# Side-chain swaps in a minibinder for the repressor KstR

A glycine, with no side chain to cover the backbone, lies exposed on a helix of the HTH-type transcriptional repressor KstR from unclassified Chloroflexota. This protein is the target for a three-helix, 70-residue minibinder. Every structure and binding verdict here is computed, not measured.

Target sequence: MSQGPNVARGPAGPRAGDARAAGKQERRERLYDAALALFREQGYEQTTVDQIARRAGLAKGTFFNYFPTKDAILRYMGEREIGRLGAAGMLGGSASAVANLKRFMAALAGSLEADRALVKLIFDKGVTVPELLIGNAGGFSIRPAASLMIRRAQKLREINPLLDPDVLADTLDALYLQQLVRWCNTEVAYPLGERMTGMLDLLLLGIAERPTPAP

Starting binder: SSSEEDVFDDLAEAFFIVQEAYNNGGSEDDLDYAKELLERVMKETEDSDPVLYDIAADLLEEVTKLLGRR

Predicted structure:
């Protein structure tokens, strides 16, 4: 049985054949947890990559094996949370892919509303305007998760299968990112979840597969 | 149960790998690992959870496509 990182996260019992990739992912998770803790304790600007590596129990300089810059870990924070929520949406207990997409969007809004200060930090330090415009939204893009859920919805005939799922995912991602940027920068936060689910409902009304009348 | 946690953990990790590949390009090693995870999930769920089986199969199709693009 593998010791160390895999044991800390994994269930009981070994998973033969996957130790190398699991070990790499476990070390990324340790760096992520360490960085998040340090950013909350002493602030982003005051935290160095060497402090993050040391807090994670890793050798000095190891940070750059996983993240090219301190800013890159902010992008990973967003990607990780969206990935977790996407997986939860896919597993979401409904055979309907559209229902699971709605669950994903609602859970995403809840996560963003729960820590608006962290979201704003990620935008202030981890994203540039050109990156937003070309789809590198600093770990906030939902395009990959949305594309997977849309493709499954098309397979199940809940969304028109003749539409390009990448264009649909890009459209949803663009609407979501615009709202997220606006929401992060207003003085008084509005209910982001209601706005995001409303936008999704409008998009689905325009693109949902409509039954043909029976002969 | 620990078997249900294994399936969820495997699916979540495979989903992370697919997302990283779409955002930043995926390594062949990471995509091969995702493939192993998804094949295991499919074997574990084929008789017990057809919804999870189908989700894993859909993700496996994406992993296979990404491996072909590299």
């Amino acid at each position: 049985m593998s010791q160390g990182p895999n044991v800390a996260r994994g269930p009981a019992g070994p998973r033969a054949g996957d130790a190398r990739a699991a070990g790499k992912q476990e070390r990324r998770e340790r760096l992520y947890d360490a960085a998040l803790a340090l950013f909350r304790e002493q602030g982003y600007e005051q935290t160095t990559v060497d402090q993050i590596a040391r807090r994670a129990g890793l050798a000095k300089g190891t940070f750059f094996n996983y993240f090219p810059t301190k800013d890159a870990i902010l992008r990973y924070m967003g990607e990780r949370e969206i990935g977790r929520l996407g997986a939860a949406g896919m597993l979401g207990g409904s055979a309907s892919a559209v229902a699971n997409l709605k669950r994903f969007m609602a859970a995403l809004a809840g996560s963003l509303e729960a820590d608006r200060a962290l979201v704003k930090l990620i935008f202030d330090k981890g994203v540039t305007v050109p990156e937003l415009l070309i789809g590198n939204a600093g770990g906030f893009s939902i395009r990959p998760a949305a594309s997977l859920m849309i493709r499954r919805a098309q397979k199940l005939r809940e969304i028109n299968p003749l539409l390009d799922p990448d264009v649909l995912a890009d459209t949803l991602d663009a609407l979501y990112l615009q709202q997220l940027v606006r929401w992060c920068n207003t003085e008084v936060a509005y209910p982001l979840g209601e706005r995001m689910t409303g936008m999704l409902d409008l998009l689905l009304l325009g693109i949902a597969e409509r039954p043909t009348p029976a002969p | 149960s620990s078997s249900e946690e294994d399936v969820f953990d495997d699916l979540a990790e495979a989903f992370f790998i697919v997302q990283e590949a779409y955002n930043n390009g995926g390594s062949e090693d990471d995509l091969d690992y995702a493939k192993e995870l998804l094949e295991r999930v499919m074997k574990e769920t084929e008789d017990s959870d057809p919804v999870l089986y189908d989700i894993a199969a859909d993700l496996l199709e994406e992993v296979t496509k990404l491996l072909g693009r590299r």

That glycine is the target's G83. Each variant is compared with the baseline, the best design so far. Swapped residues always belong to the binder, which begins without a reliable pose.

## F15→W + E20→R

With F15→W + E20→R, is binding tightened or loosened?

Result: Seemingly neither, in the prediction. A larger ring and a reversed charge on helix 1 leave the pose unsettled, and neither is kept.

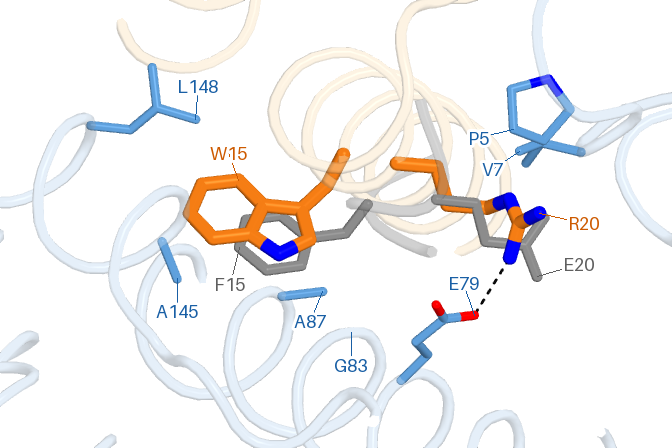
F15→W + E20→R near target E79, G83 and L148, with old side chains gray, new ones orange and target residues blue. Throughout, dashed lines are the polar contacts of just the one model drawn; the text goes by what most predictions agree on, which may be fewer bonds.

## F8→I + F16→Y

After F8→I + F16→Y, does the binder attach better?

Result: No, it is predicted to attach about as before. Helix 1 loses a ring and gains a hydroxyl, yet placement remains uncertain. The baseline stands.

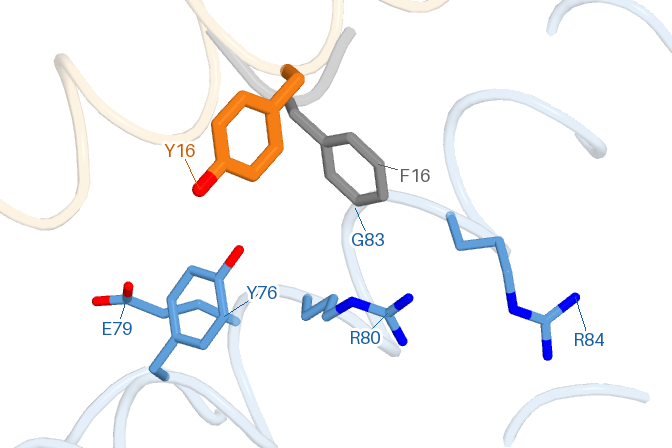
F16→Y with target Y76, R80 and G83.

## R40→H + E62→N

Does binding get worse or better with R40→H + E62→N?

Result: Worse, the prediction suggests. Helices 2 and 3 each give up a charge, but without a dependable pose no contact explains the decline. Both swaps are dropped.

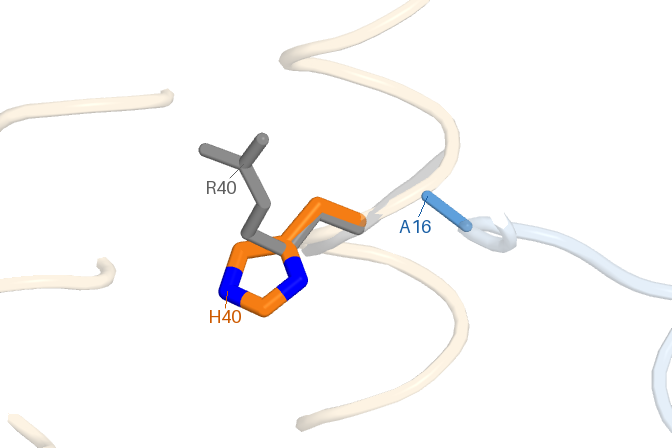
R40→H near target A16, with the old binder laid onto the new pose.

## D10→S + D54→E

Would D10→S + D54→E make the complex more or less stable?

Result: About equally stable, as modelled. Removing an acid from helix 1 and lengthening one on helix 3 yields no clear pose. Neither is retained.

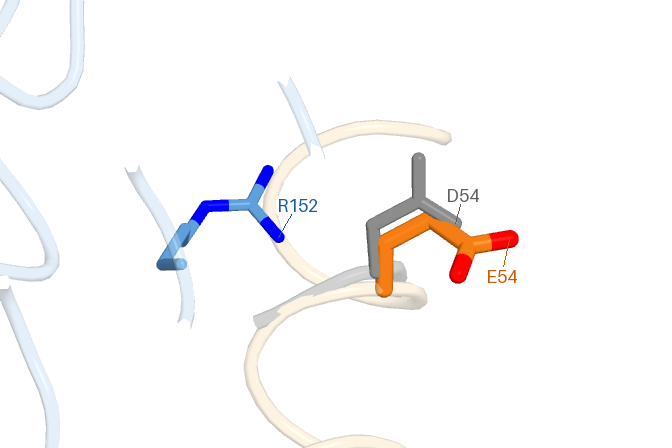
D54→E beside target R152.

## I55→V + D58→E

Do I55→V + D58→E tighten or loosen binding?

Result: Neither, by the look of the prediction. These conservative helix 3 swaps preserve hydrophobicity and charge, and the binder is still unplaced. The baseline stays.

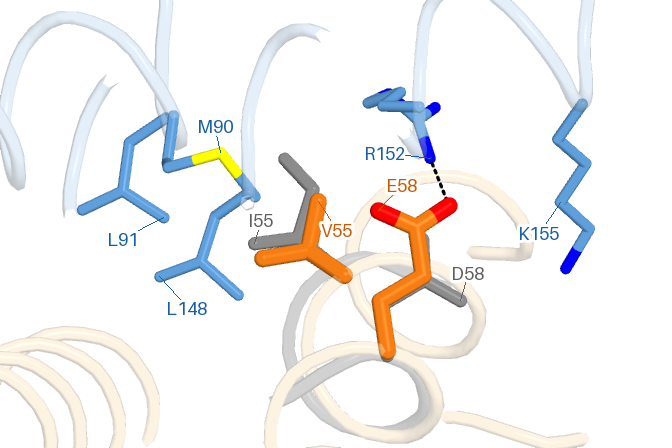
I55→V + D58→E with target M90, L91, R152 and K155.

## D54→N + L59→K

Does the binder attach better after D54→N + L59→K?

Result: No, it is expected to attach less well. Helix 3 becomes more positive, which may suit an arginine-rich target poorly, though no trustworthy pose supports that inference. Both are discarded.

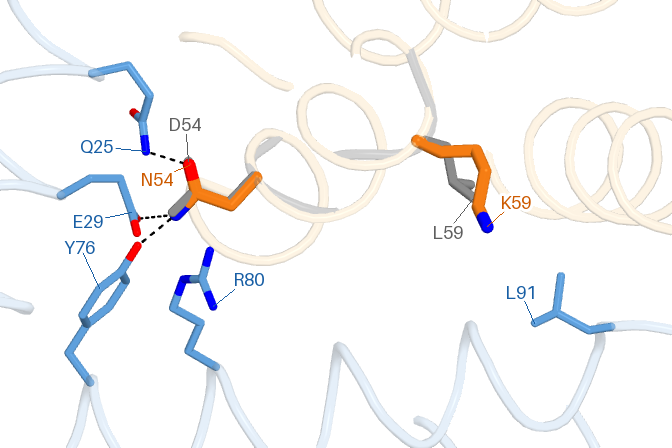
D54→N + L59→K near target Y76, R80 and L91, with the old binder laid onto the new pose.

## E13→Q + N23→G

Is binding worse or better with E13→Q + N23→G?

Result: Most likely better, by computation, and a credible pose appears. On helix 1, the now neutral Q13 rests against target A12, G13 and P14, while G23 grazes target E79, N136 and G138. Shedding charge or bulk may let the helix settle, but the effects cannot be separated. This variant becomes the baseline.

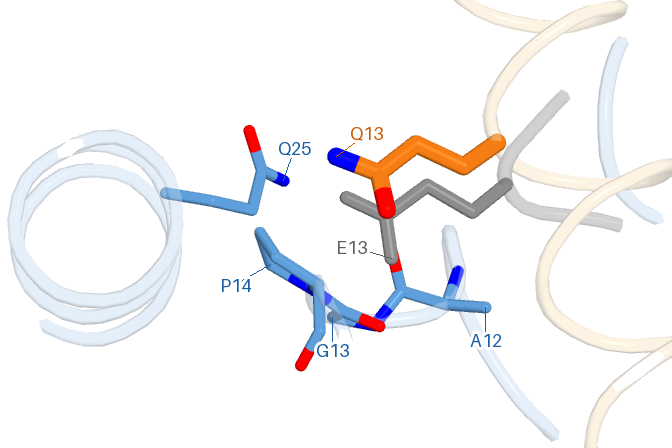
E13→Q with target A12, G13, P14 and Q25.

## L11→I + F15→L

With L11→I + F15→L, would the complex be more or less stable?

Result: Its predicted stability is about equal. Position 11 meets target L91 either way. L15 keeps the ring's contacts with target G83, G86 and A145 but loses M90 and L148. Elsewhere, binder F8 reaches target A88, while binder Y33 loses its hydrogen bond to target D18. An aromatic at 15 seems dispensable, but the baseline is unchanged.

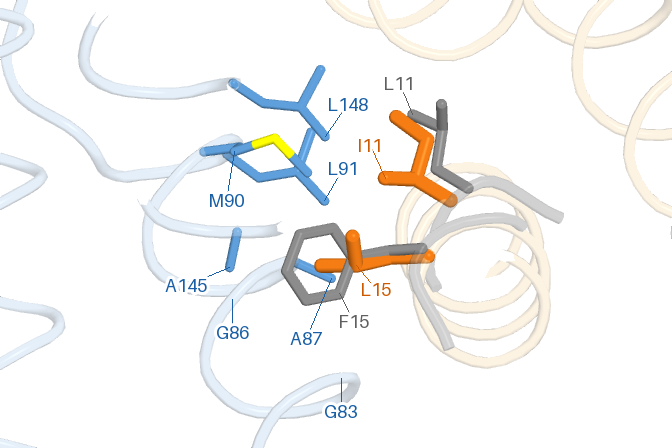
L11→I + F15→L with target G83, G86, L91 and L148.

## D10→E + D58→Y

Is binding tightened or loosened by D10→E + D58→Y?

Result: Greatly loosened, by the look of the model, and the pose becomes unreliable. In the baseline, D10 forms a salt bridge with target R15, and D58 with target K155. Glutamate preserves charge whereas tyrosine does not, making position 58 the likelier, though unproven, cause. Neither swap survives.

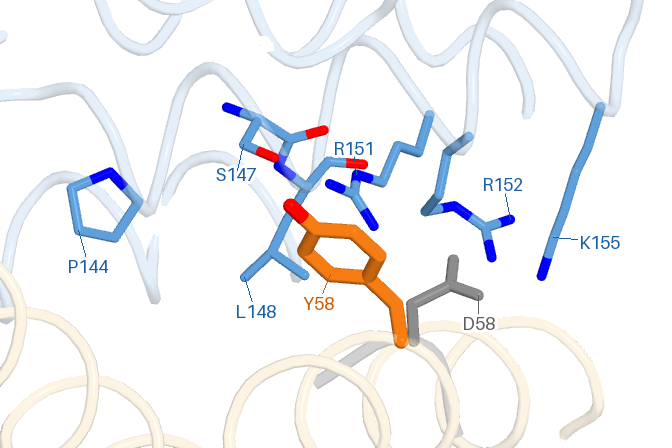
D58→Y near target R151, R152 and K155, with the variant laid onto the earlier pose.

## R40→I + D58→S

After R40→I + D58→S, is attachment any better?

Result: No, predicted attachment is far weaker, with no convincing pose. R40 sits near the like-charged target R15 but pairs with target D18, which isoleucine cannot do. Serine likewise forfeits the bridge to target K155. Losing the acid at 58 again accompanies collapse, though never alone. The baseline holds.

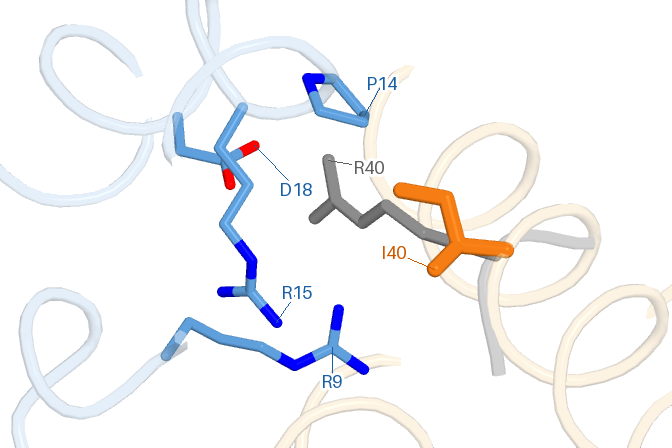
R40→I with target R15 and D18.

## F15→M + E20→M

Does F15→M + E20→M make binding worse or better?

Result: Better, on the computed evidence. M15 retains target G83, A145 and L148, exchanging G86 and M90 for P144. E20 pairs with target R28 but lies close to the acidic E79; M20 instead nestles against both and Y76. Trading repulsion for flexible nonpolar packing plausibly outweighs the lost bridge. Both swaps enter the baseline.

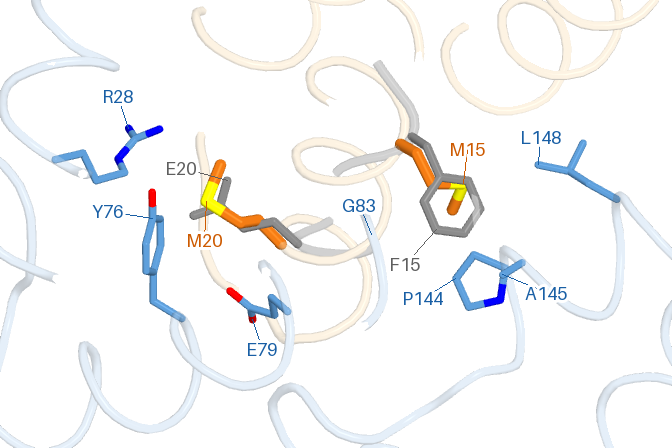
F15→M + E20→M with target R28, Y76, E79, G83 and L148.

## M15→Q + D30→K

If M15→Q + D30→K went in, would the complex be more or less stable?

Result: Much less stable, the model predicts, and no firm pose remains. Glutamine brings a polar amide to methionine's nonpolar patch around target G83 and L148. On helix 2, lysine replaces an acid that bridges target K24 and R28, inviting repulsion. Either could be responsible, and both are dropped.

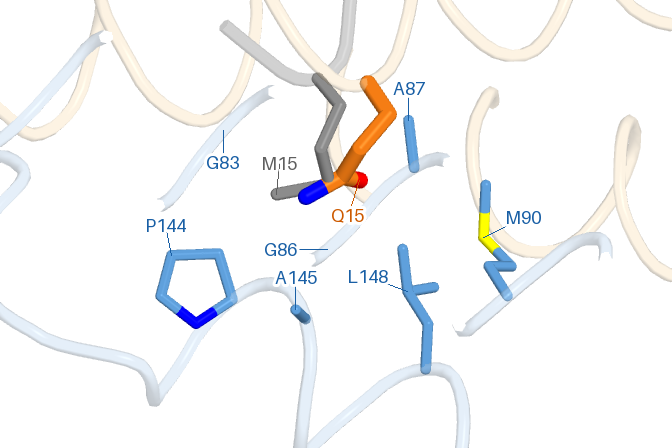
M15→Q with target G83, P144, A145 and L148.

## F8→V + Q19→L

With F8→V + Q19→L, does binding tighten or loosen?

Result: It appears to loosen in the prediction. V8 only brushes target L91, where F8 packs. Q19 lies against target E79, I82 and P144 and hydrogen-bonds to the S141 backbone, a bond leucine's side chain cannot make. The pose shifts: L19 takes over target G83 and P144 from binder M15. New salt bridges to target R152 and K155 apparently do not compensate, so the baseline stays.

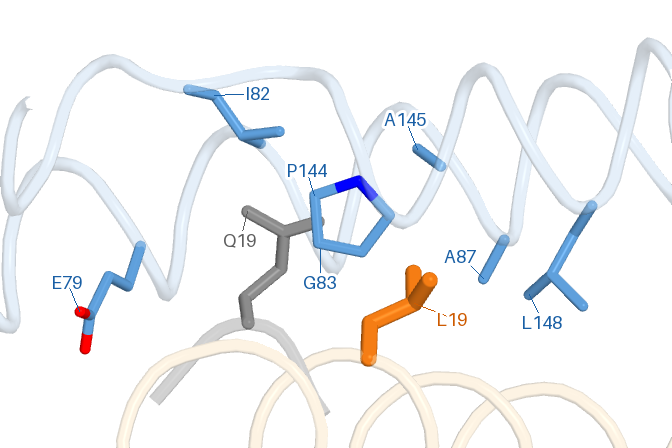
Q19→L with target I82, G83, P144 and L148.

## N24→Y + S27→N

Does N24→Y + S27→N help the binder attach?

Result: No, modelled attachment is poorer. In the loop after helix 1, N24 skims target N136, whereas Y24 lies against target P68, A72 and E79. Position 27 hardly meets target K24 either way. The added packing does not explain the decline, and neither swap is kept.

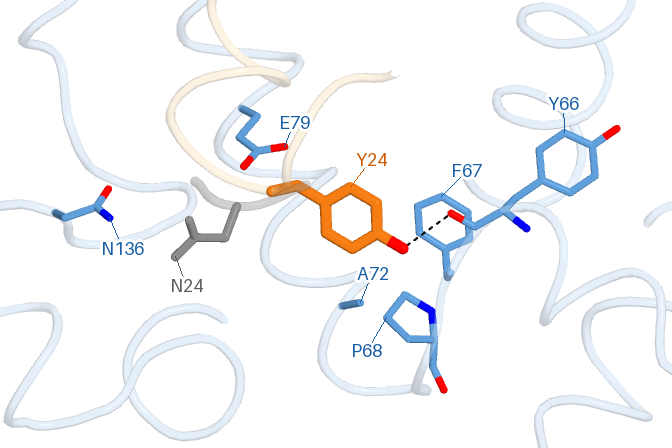
N24→Y with target P68, A72, E79 and N136.

## F8→V + Y22→V

Does binding get worse or better with F8→V + Y22→V?

Result: Most likely far worse, by prediction, with the pose now uncertain. F8 leans on target L91 and Y22 on target P144, near opposite ends of helix 1. Valine is probably too short to replace these rings, and it favors helices less. The baseline keeps both aromatics.

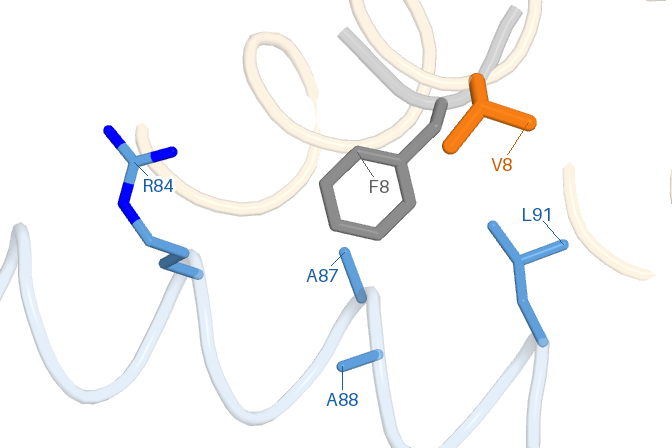
F8→V near target A87, A88 and L91, with the variant laid onto the earlier pose.

## F16→I + D32→E

Would the complex be more or less stable with F16→I + D32→E?

Result: Much more stable, as computed. F16 touches target Q25, Y76, E79 and R80. I16 keeps Y76 and R80 and reaches G83 and R84, while binder A12 also meets R84. The smaller side chain may let the helices sit closer over the glycine. Position 32 has no lasting target contact with either acid, which points to I16 without isolating it. Both are carried forward.

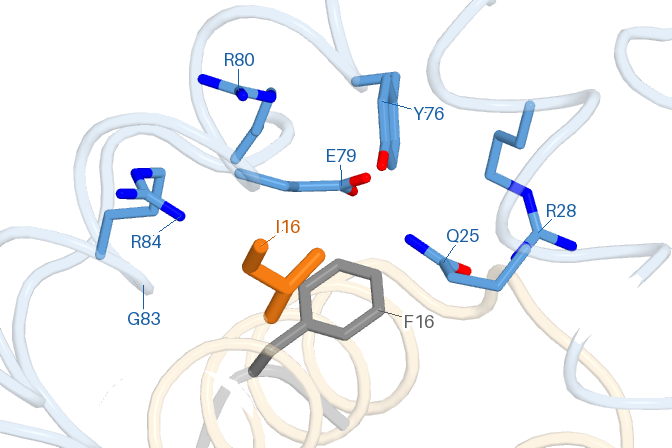
F16→I with target Y76, R80, G83 and R84.

## L11→I + L59→I

Do L11→I + L59→I leave binding tighter or looser?

Result: Tighter, judging by the prediction. I11 adds target A87 to L91, and I59 on helix 3 lightly touches target M90 as well as L148. Binder Q19 gains a hydrogen bond to the target's A145 backbone, and binder Y22 reaches target S141 and R143. This suggests a subtle reseating. L11→I brought no net gain alongside F15→L, so its partner or context may matter. Both join the baseline.

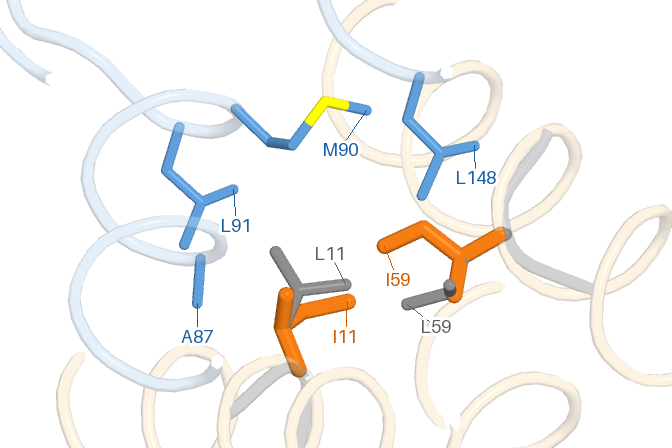
L11→I + L59→I with target A87, M90, L91 and L148.

## E36→S + E61→A

After E36→S + E61→A, does the binder attach better?

Result: No, about as before in the model. S36 replaces a like-charge approach to target D18 with a hydrogen bond, while position 61 makes no consistent contact either way. Binder Y22 loses target S141 and R143, perhaps offsetting the benefit. The baseline stands.

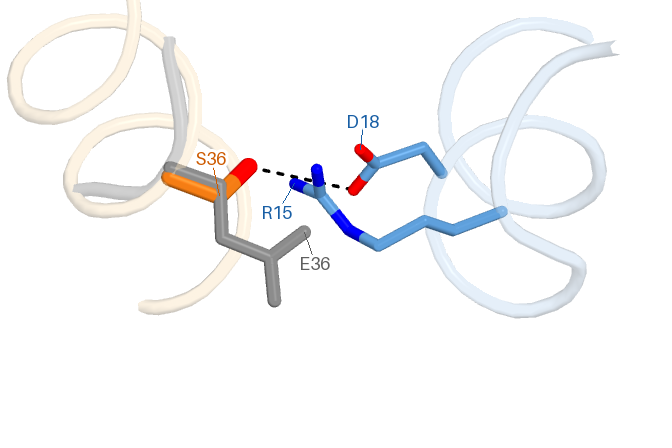
E36→S with target R15 and D18.

## What the target wants

The best design carries L11→I + E13→Q + F15→M + F16→I + E20→M + N23→G + D32→E + L59→I. It is predicted to bind far better than the start, with a confidently modelled interface.

Final binder: SSSEEDVFDDIAQAMIIVQMAYGNGGSEDDLEYAKELLERVMKETEDSDPVLYDIAADILEEVTKLLGRR

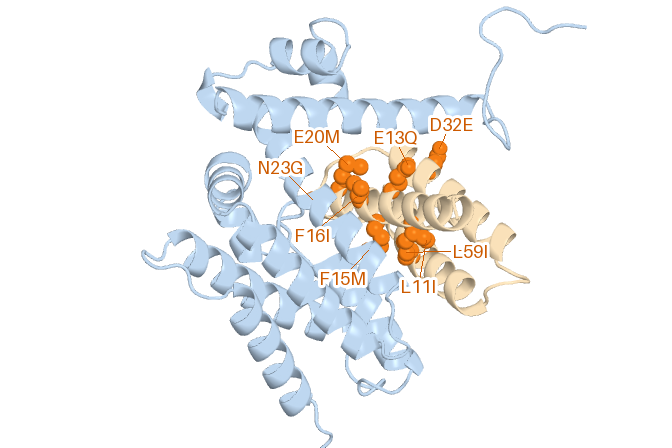
The final complex, with the target pale blue, the binder pale orange and changed side chains as orange spheres.

The predictions favor a largely nonpolar helix 1 laid across target G83. Binder M15 and I16 cover the glycine, M20 meets target R28, Y76 and E79, and F8 and I11 cover target A87 and L91, with I55 alongside. Binder Q19 supplies an amide for the target's S141 and A145 backbone, and Y22 a ring for P144. Around this core, acids suit the target's positive charges: binder D30 for K24 and R28, D58 for R152 and K155, and E62 for R151.

Because swaps come in pairs, individual preferences remain inferences. The predictions argue against shrinking the rings at binder positions 8 and 22, making 15 polar, making 19 nonpolar, adding bulk at 24, or giving up the acids at 30 and 58.